# A helical minibinder against a legume cystatin

The starting design was a 79-residue minibinder with two helices, the first of which lay across a helix and neighbouring strands of its target, a cystatin domain-containing protein from Fabeae. All structures and binding effects described here were computed, not measured.

Target sequence: MKFQSLILLLLISLASATMNQATPPDDWTPIKNISDPTVIAIARFAVSEYNDQNGAKLEFEKLIKGESQLLPRMETQTYRLTLSAKDGSSSNNYDAVVLDTMSKYSWKLISFKRV

Starting binder: SNDDVEELLRELNRLYREQFIAFMTAISEVEAAIARARERGAPPEEIETLERVLATLEAAHTAFKQEHRRQYDELMAQQ

Predicted starting complex, target first:
């Protein structure tokens, strides 16, 4: 019993280590569907928060591309988004980083920069 | 208790996130309708009606964000 249980535990540990190597915590994954309503909402959240924090009036136009990084053990997902928004009559591109703390249902704007 | 407040904060945030997505989806649909109407040369009355719908949605969303922040801050003050 105990010897067989130790062997089983070692096999489970090896499978877990292999799984961790296949999906490292810092791996950034391209967002395949940039038309996904949830991802668009996160992009719009970034513009809305930037405006609120800076007294700005950017108008979201579109999401151009993005990447996400999932940390399942932390229940967090980070988004790095490139989006376009109007600043008056000029259209500009911006890079935004948004943290999704999924266990708290909380989005937080981490950075927002004109590119 | 702090556990009770934490659960209320999670539920408040969950509702906020769901409604934020719904607002942004509706706003995006109206924005697209305005863009299509402009491209086809729609009458000014049609565009003005759509712009009033958009303004109403944006005002409602602004009011919703302000109420969520107020409720969140009120709950945070209990910790």
């Amino acid at each position: 019993m105990k010897f067989q249980s130790l062997i089983l535990l070692l096999l489970i540990s090896l499978a877990s280590a292999t799984m961790n190597q296949a999906t490292p915590p810092d791996d950034w994954t391209p967002i395949k569907n940039i038309s996904d309503p949830t991802v668009i909402a996160i992009a719009r959240f970034a513009v809305s928060e930037y405006n609120d924090q800076n007294g700005a009036k950017l108008e979201f136009e579109k999401l151009i591309k993005g990447e996400s990084q999932l940390l399942p053990r932390m229940e967090t997902q980070t988004y790095r988004l490139t989006l376009s928004a109007k600043d008056g009559s000029s259209s500009n591109n911006y890079d935004a980083v948004v943290l999704d703390t999924m266990s708290k249902y909380s989005w937080k704007l981490i950075s927002f920069k004109r590119v | 208790s702090n556990d009770d407040v934490e659960e209320l904060l999670r539920e408040l945030n969950r509702l906020y996130r769901e409604q934020f997505i719904a607002f942004m989806t509706a706003i995006s649909e109206v924005e697209a309708a305005i863009a299509r109407a402009r491209e086809r040369g729609a009458p000014p009355e049609e565009i003005e009606t759509l712009e009033r719908v958009l303004a109403t949605l944006e005002a409602a969303h602004t009011a919703f964000k302000q109420e969520h922040r107020r409720q969140y801050d009120e709950l945070m003050a209990q910790q």

On the binder's first helix, R10, N13, R14 and R17 met a patch formed by target D100, K104, Y105 and W107. Farther along, binder F20 and I21 covered the hydrophobic surface of target A41, F45 and W107, while binder M24 and E31 reached target R44. The second helix contributed K65, which contacted target S48 and D52.

## The strand patch and its aromatic neighbours

The first round combined R to Q at position 17 with D to A at position 73. Binder R17 had formed a salt bridge with target D100 and rested against target Y105 and W107, whereas binder D73 had no lasting contact.

The pair came out ahead in the prediction and was carried forward. Q17 kept both aromatic contacts and traded the salt bridge for a hydrogen bond to the backbone of target Y105, while A73 stayed clear of the interface. An amide pairing with the strand backbone was the likely benefit, although neither mutation was tested alone.

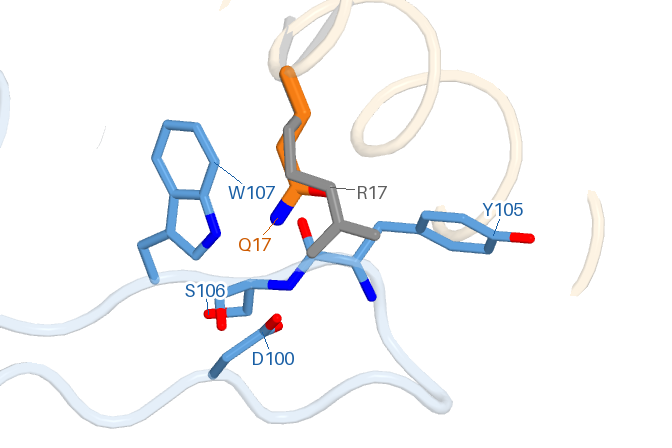
R to Q at position 17, with the old side chain gray, the new one orange, and target D100, Y105, S106 and W107 blue. Only one of the repeated predictions is pictured each time, with dashes for its possible hydrogen bonds; the description keeps to bonds found in a majority of the models.

Round 2 changed Q to E at position 17, replacing the amide bonded to target Y105 with a carboxylate. Predicted affinity was far lower, and the binder could not be placed reliably. Glutamate has nearly glutamine's shape, but its charged side chain cannot donate a hydrogen bond and may have been repelled by target D100.

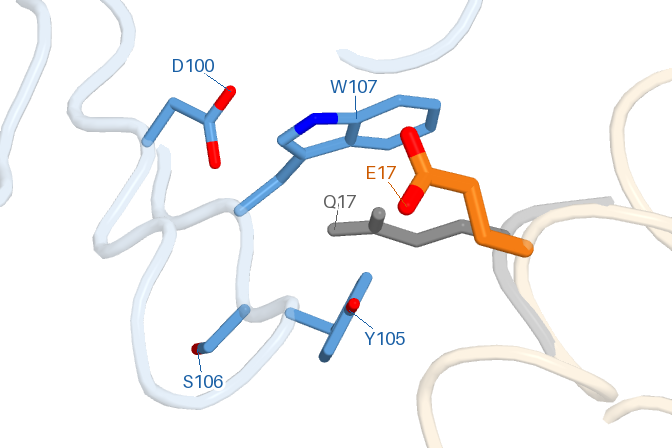
Q to E at position 17, laid onto the earlier pose beside target D100, Y105, S106 and W107.

In round 3, R to Y at position 10 replaced a side chain that only grazed target S103, K104 and Y105. The variant was expected to be a weaker binder than the best design so far. Tyrosine pressed against all three, the pose shifted, and binder R69 gained a salt bridge with target D52. These added contacts did not explain the decline.

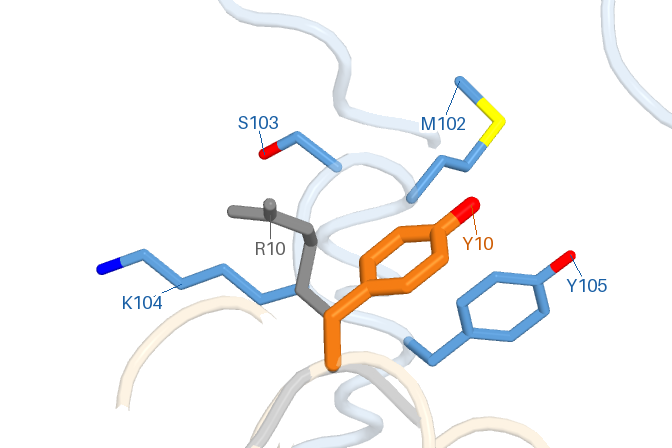
R to Y at position 10 near target M102, S103, K104 and Y105, with the old binder laid onto the new pose.

Round 4 tried F to H at position 20, where the phenyl ring sat against target A41, F45 and W107. It came out far behind in the prediction, with no dependable binding arrangement. The smaller, more polar histidine was probably a poor cover for this hydrophobic patch.

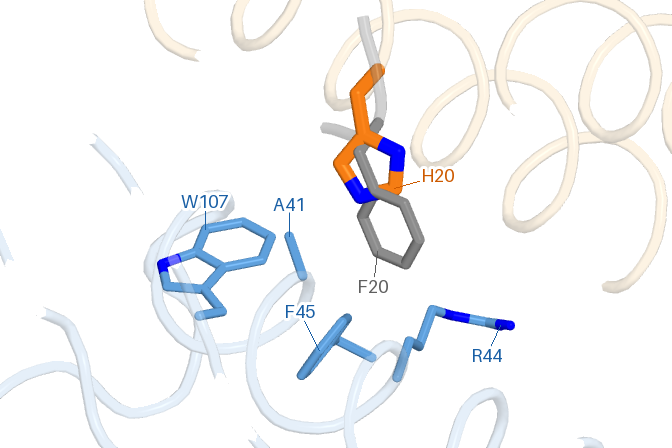
F to H at position 20, laid onto the earlier pose among target A41, R44, F45 and W107.

## Along the target helix

Round 5 changed S to L at position 28, which had just brushed target R44. Predicted affinity fell sharply, and the binder's placement became uncertain. Leucine may have been too bulky for the space beside that arginine.

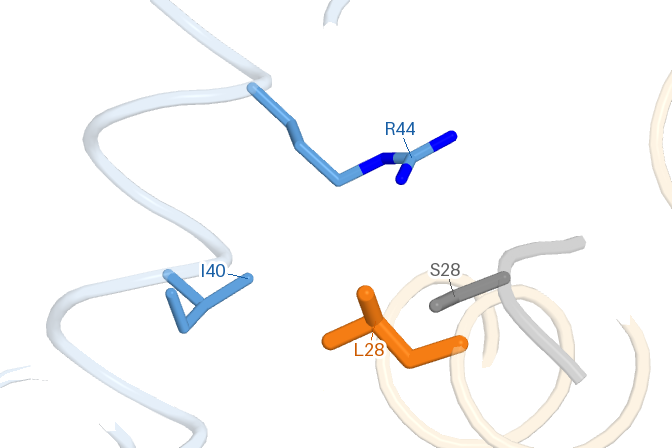
S to L at position 28, with target I40 and R44.

Round 6 made the mutation K to R at position 65. The lysine had a hydrogen bond to target S48 and a salt bridge with target D52.

This variant was expected to be a much stronger binder and became the best design so far. R65 kept both interactions, binder F20 gained contact with target S48, and binder R69 formed salt bridges with target E49 and D52. Arginine's longer reach and broad, flat charged group may have seated the second helix better against this acidic stretch.

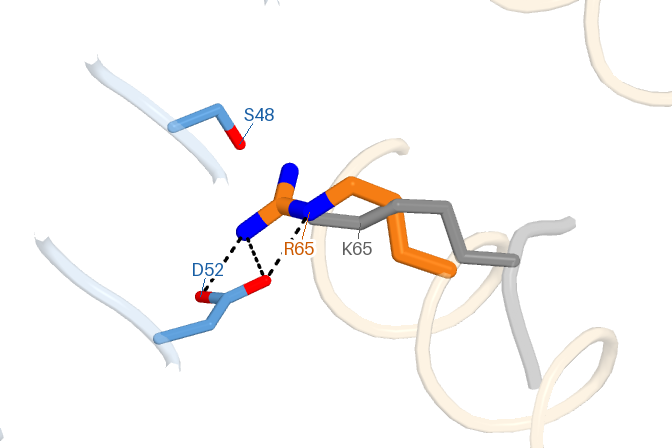
K to R at position 65, with target S48 and D52.

## Around target K104 and Y105, and across to the helix

In round 7, N to L at position 13 removed an amide that hydrogen-bonded to the backbone of target K104 and leaned on target Y105. The design came out far behind in the prediction and had no trustworthy pose. Leucine is close to asparagine in size, so the missing hydrogen bond was a plausible cause.

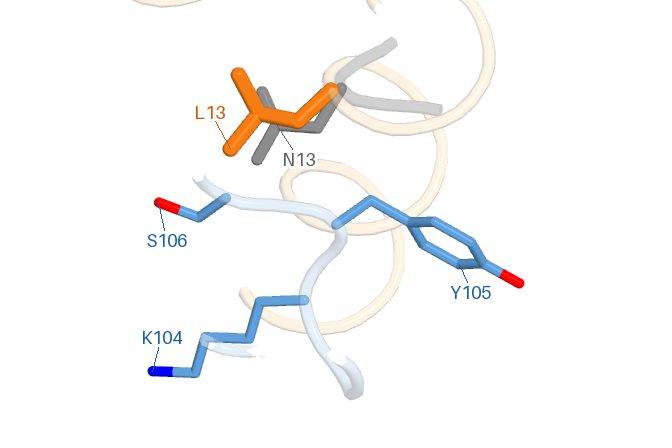
N to L at position 13, laid onto the earlier pose beside target K104, Y105 and S106.

Round 8 changed Q to W at position 17, where glutamine bonded to the backbone of target Y105 and touched target W107. Predicted affinity was much lower, and no convincing complex emerged. The large indole probably could not fit there while reproducing the amide's bond.

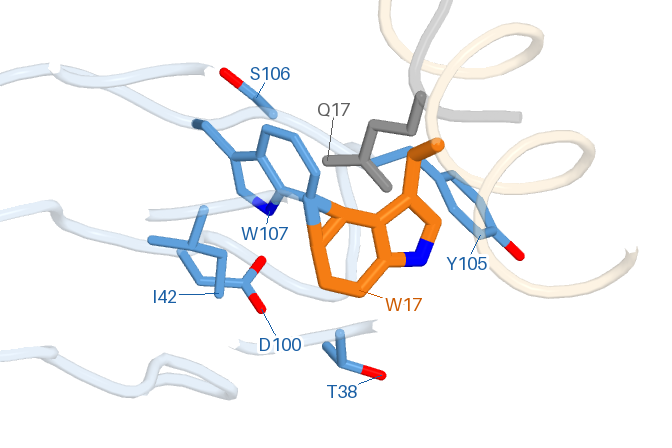
Q to W at position 17, with target T38, I42, D100, Y105, S106 and W107.

Round 9 paired M to D at position 24 with R to Y at position 65. The methionine had rested on target R44, and the arginine had bonded to target S48 and D52. A far weaker binder was expected, and its position on the target was unresolved. Tyrosine could not keep the salt bridge, and aspartate may have been costly to shield from water, but the two effects could not be separated.

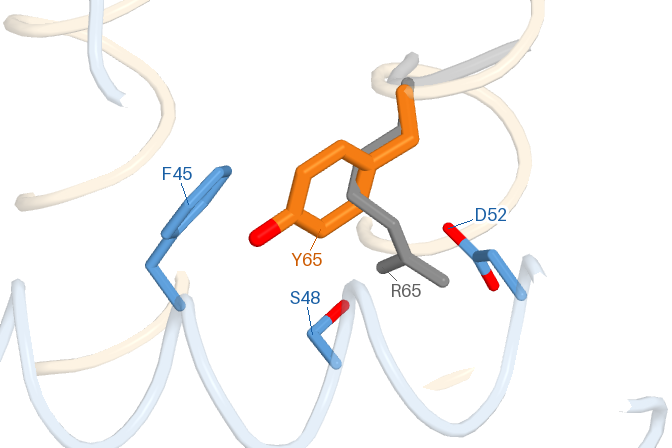
R to Y at position 65, laid onto the earlier pose near target F45, S48 and D52.

Round 10 tried N to M at position 13, again replacing the amide bonded to target K104. Predicted affinity was lower. Methionine lay against target Y105 and S106 without the backbone bond, while binder R10 gained a hydrogen bond to the backbone of target S103. The flexible, unbranched chain perhaps fitted more easily than leucine had, without making up for the amide.

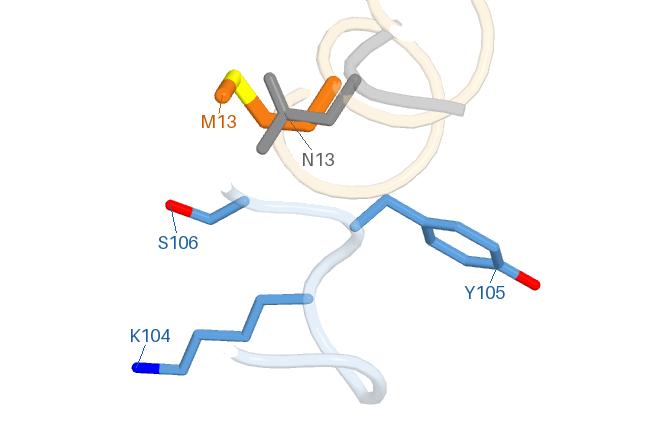
N to M at position 13, with target K104, Y105 and S106.

Round 11 introduced R to P at position 14, where arginine lay against target Y105. The variant fell far behind in the prediction and could not be positioned with confidence. Proline lacks the backbone NH that a helix uses for hydrogen bonding, so it likely distorted the segment carrying binder N13 and Q17.

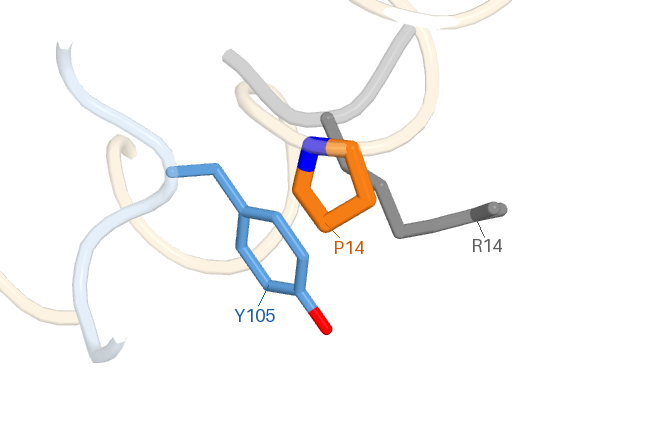
R to P at position 14, laid onto the earlier pose beside target Y105.

Round 12 combined N to I at position 13 with I to M at position 21. The asparagine had contacted target K104 and Y105, and the isoleucine target A41 and W107. Predicted affinity was far lower, with no reliable pose. Losing the amide could have been enough, given the earlier rounds, so the effect of M21 remained unknown.

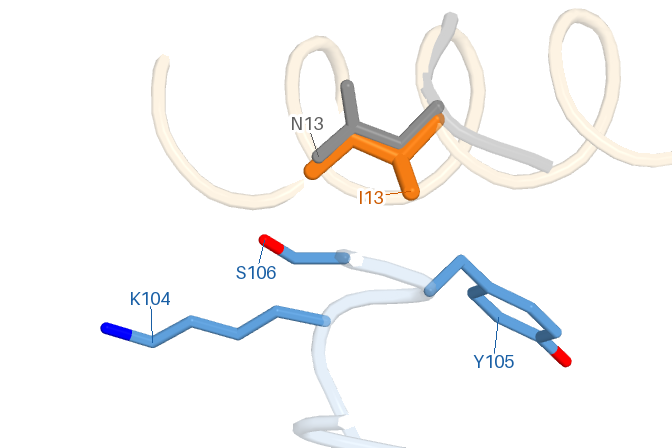
N to I at position 13, laid onto the earlier pose near target K104, Y105 and S106.

In round 13, R to Q at position 10 shortened a side chain that by then rested on target K104. The design came out behind in the prediction. Glutamine only skimmed target S103 and Y105. Since tyrosine had also lost ground despite closer packing, arginine's reach or charge may have mattered more than contact alone.

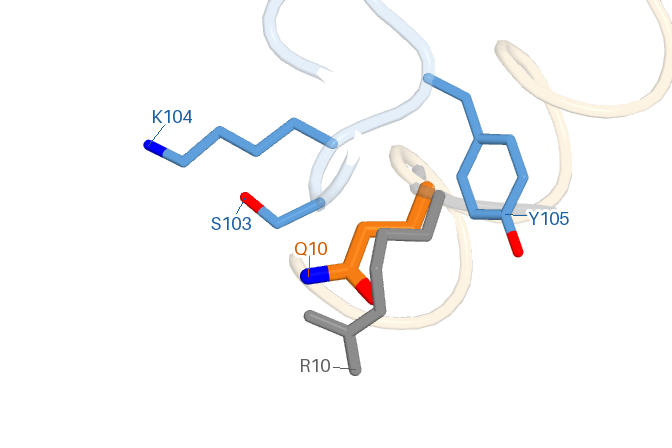
R to Q at position 10, with target S103, K104 and Y105.

Round 14 changed N to E at position 13, the binder's link to the backbone of target K104. This was expected to be a much weaker binder. It adopted a different pose, in which E13 touched target L71 and R73, hydrogen-bonded to the backbone of target R73 and M74, and formed a salt bridge with that same arginine. The move suggested that the original site suited a longer, charged side chain poorly.

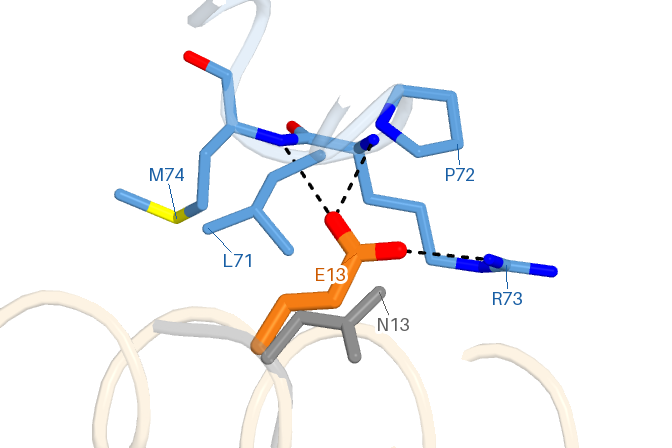
N to E at position 13 near target L71, P72, R73 and M74, with the old binder laid onto the new pose.

## Around target R44 and the surrounding surface

Round 15 tried M to S at position 24, where methionine lay against target R44. Predicted affinity was higher, and S24 joined Q17, R65 and A73 in the best design so far.

Serine touched target A41 and hydrogen-bonded to target R44. Binder I21 gained contact with target T38, while binder I27 settled against target R44 and binder S28 hydrogen-bonded to it. Binder F20 lost its contact with target S48. The smaller side chain probably let the binder draw closer to the target helix while giving the arginine a polar partner.

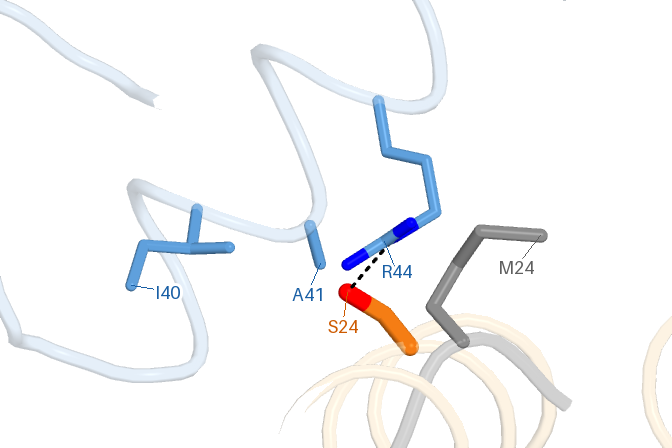
M to S at position 24, with target I40, A41 and R44.

In round 16, S to G at position 28 removed the hydroxyl newly bonded to target R44. Predicted affinity was about the same, and serine stayed. Glycine made only glancing contact with the arginine, suggesting that the bond added little and that leucine's earlier problem had been bulk.

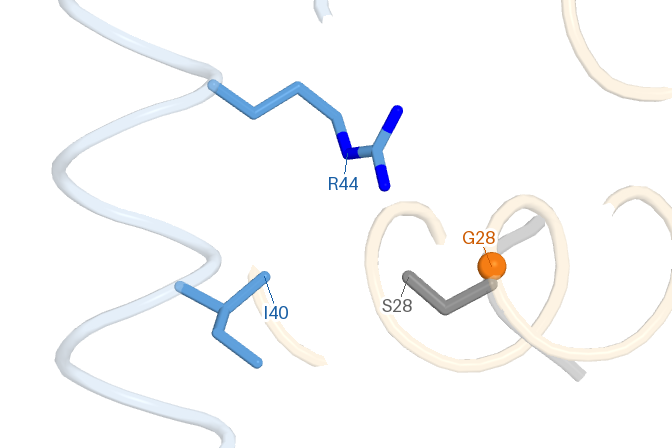
S to G at position 28, with target I40 and R44.

Round 17 combined R to K at position 14 with I to L at position 27, residues that touched target Y105 and R44, respectively. The pair came out about level in the prediction and was not kept. Both contacts persisted, and binder S24 gained a backbone hydrogen bond with target R44. The similar side chains apparently did the same jobs.

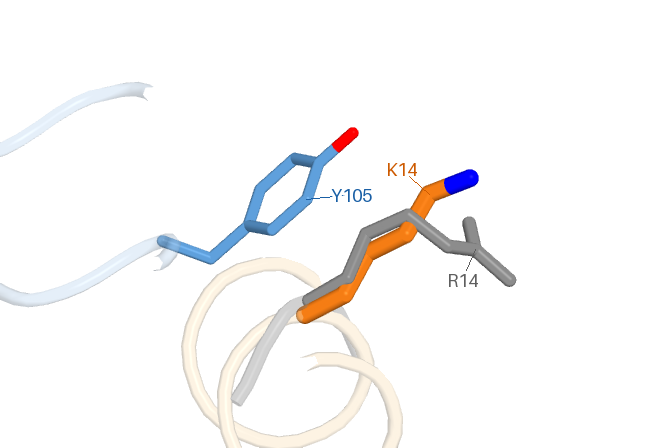
R to K at position 14, with target Y105.

Round 18 changed A to G at position 22 and E to G at position 48, two binder residues without persistent target contacts. Predicted affinity was essentially unchanged, and neither mutation was carried forward. The glycines also stayed off the interface, and their usual tendency to loosen helices brought no evident penalty.

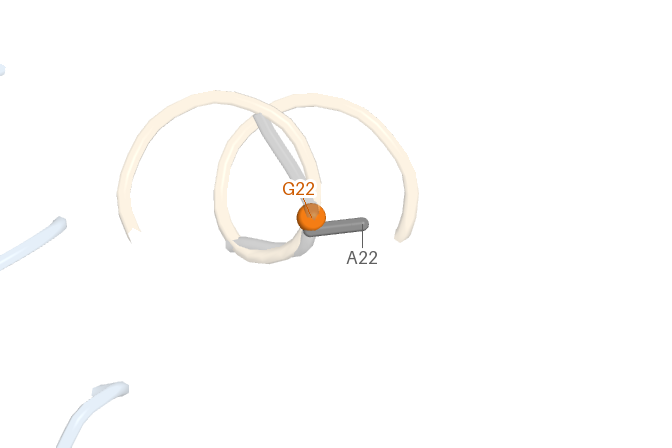
A to G at position 22, with no target residue close enough to be drawn.

Round 19 paired I to L at position 27 with S to T at position 28. The isoleucine had rested on target R44, and the serine had hydrogen-bonded to it. The variant was expected to bind about as well as the best design so far, which stayed in place. Both interactions survived, and binder S24 again added a backbone hydrogen bond with target R44. Threonine seemed small enough to fit.

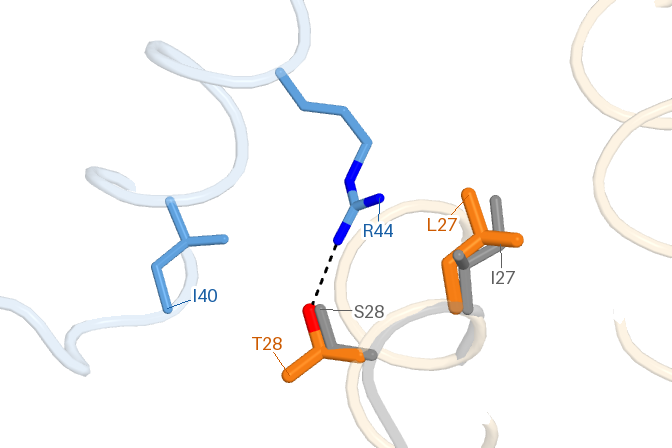
S to T at position 28 and I to L at position 27, with target I40 and R44.

## The whole interface

The best design overall came from round 15, and its predicted affinity was far higher than that of the start. It had a confidently modelled interface and carried R to Q at position 17, M to S at position 24, K to R at position 65 and D to A at position 73.

Final binder: SNDDVEELLRELNRLYQEQFIAFSTAISEVEAAIARARERGAPPEEIETLERVLATLEAAHTAFRQEHRRQYAELMAQQ

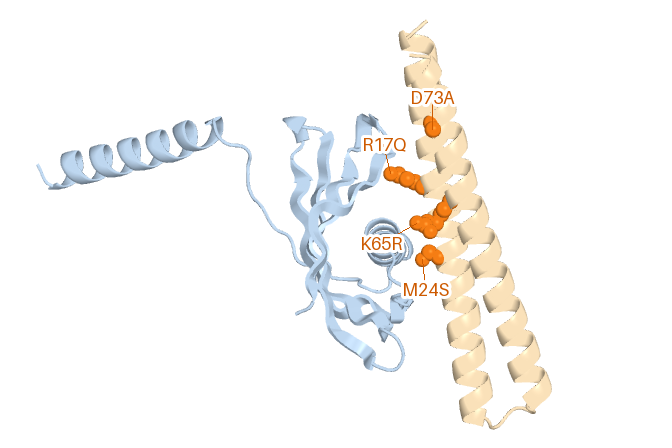
The final complex, with the target pale blue, the binder pale orange, and side chains that differ from the start as orange spheres.

The predictions favored an unbroken binder helix presenting two neutral amides, N13 and Q17, to the backbone of target K104 and Y105, with arginine at position 10. In the middle, they favored hydrophobic cover for target A41, F45 and W107, supplied by binder F20 alongside I21. Near target R44, they preferred a small polar serine at binder position 24, and opposite target D52, arginine at binder position 65, accompanied by R69. Binder positions 14, 27 and 28 tolerated conservative mutations.

The predictions argued against hydrophobic or acidic replacements for either amide, proline at position 14, a polar ring at position 20 and a bulky side chain at position 28. They also disfavored D24 combined with Y65 on the binder.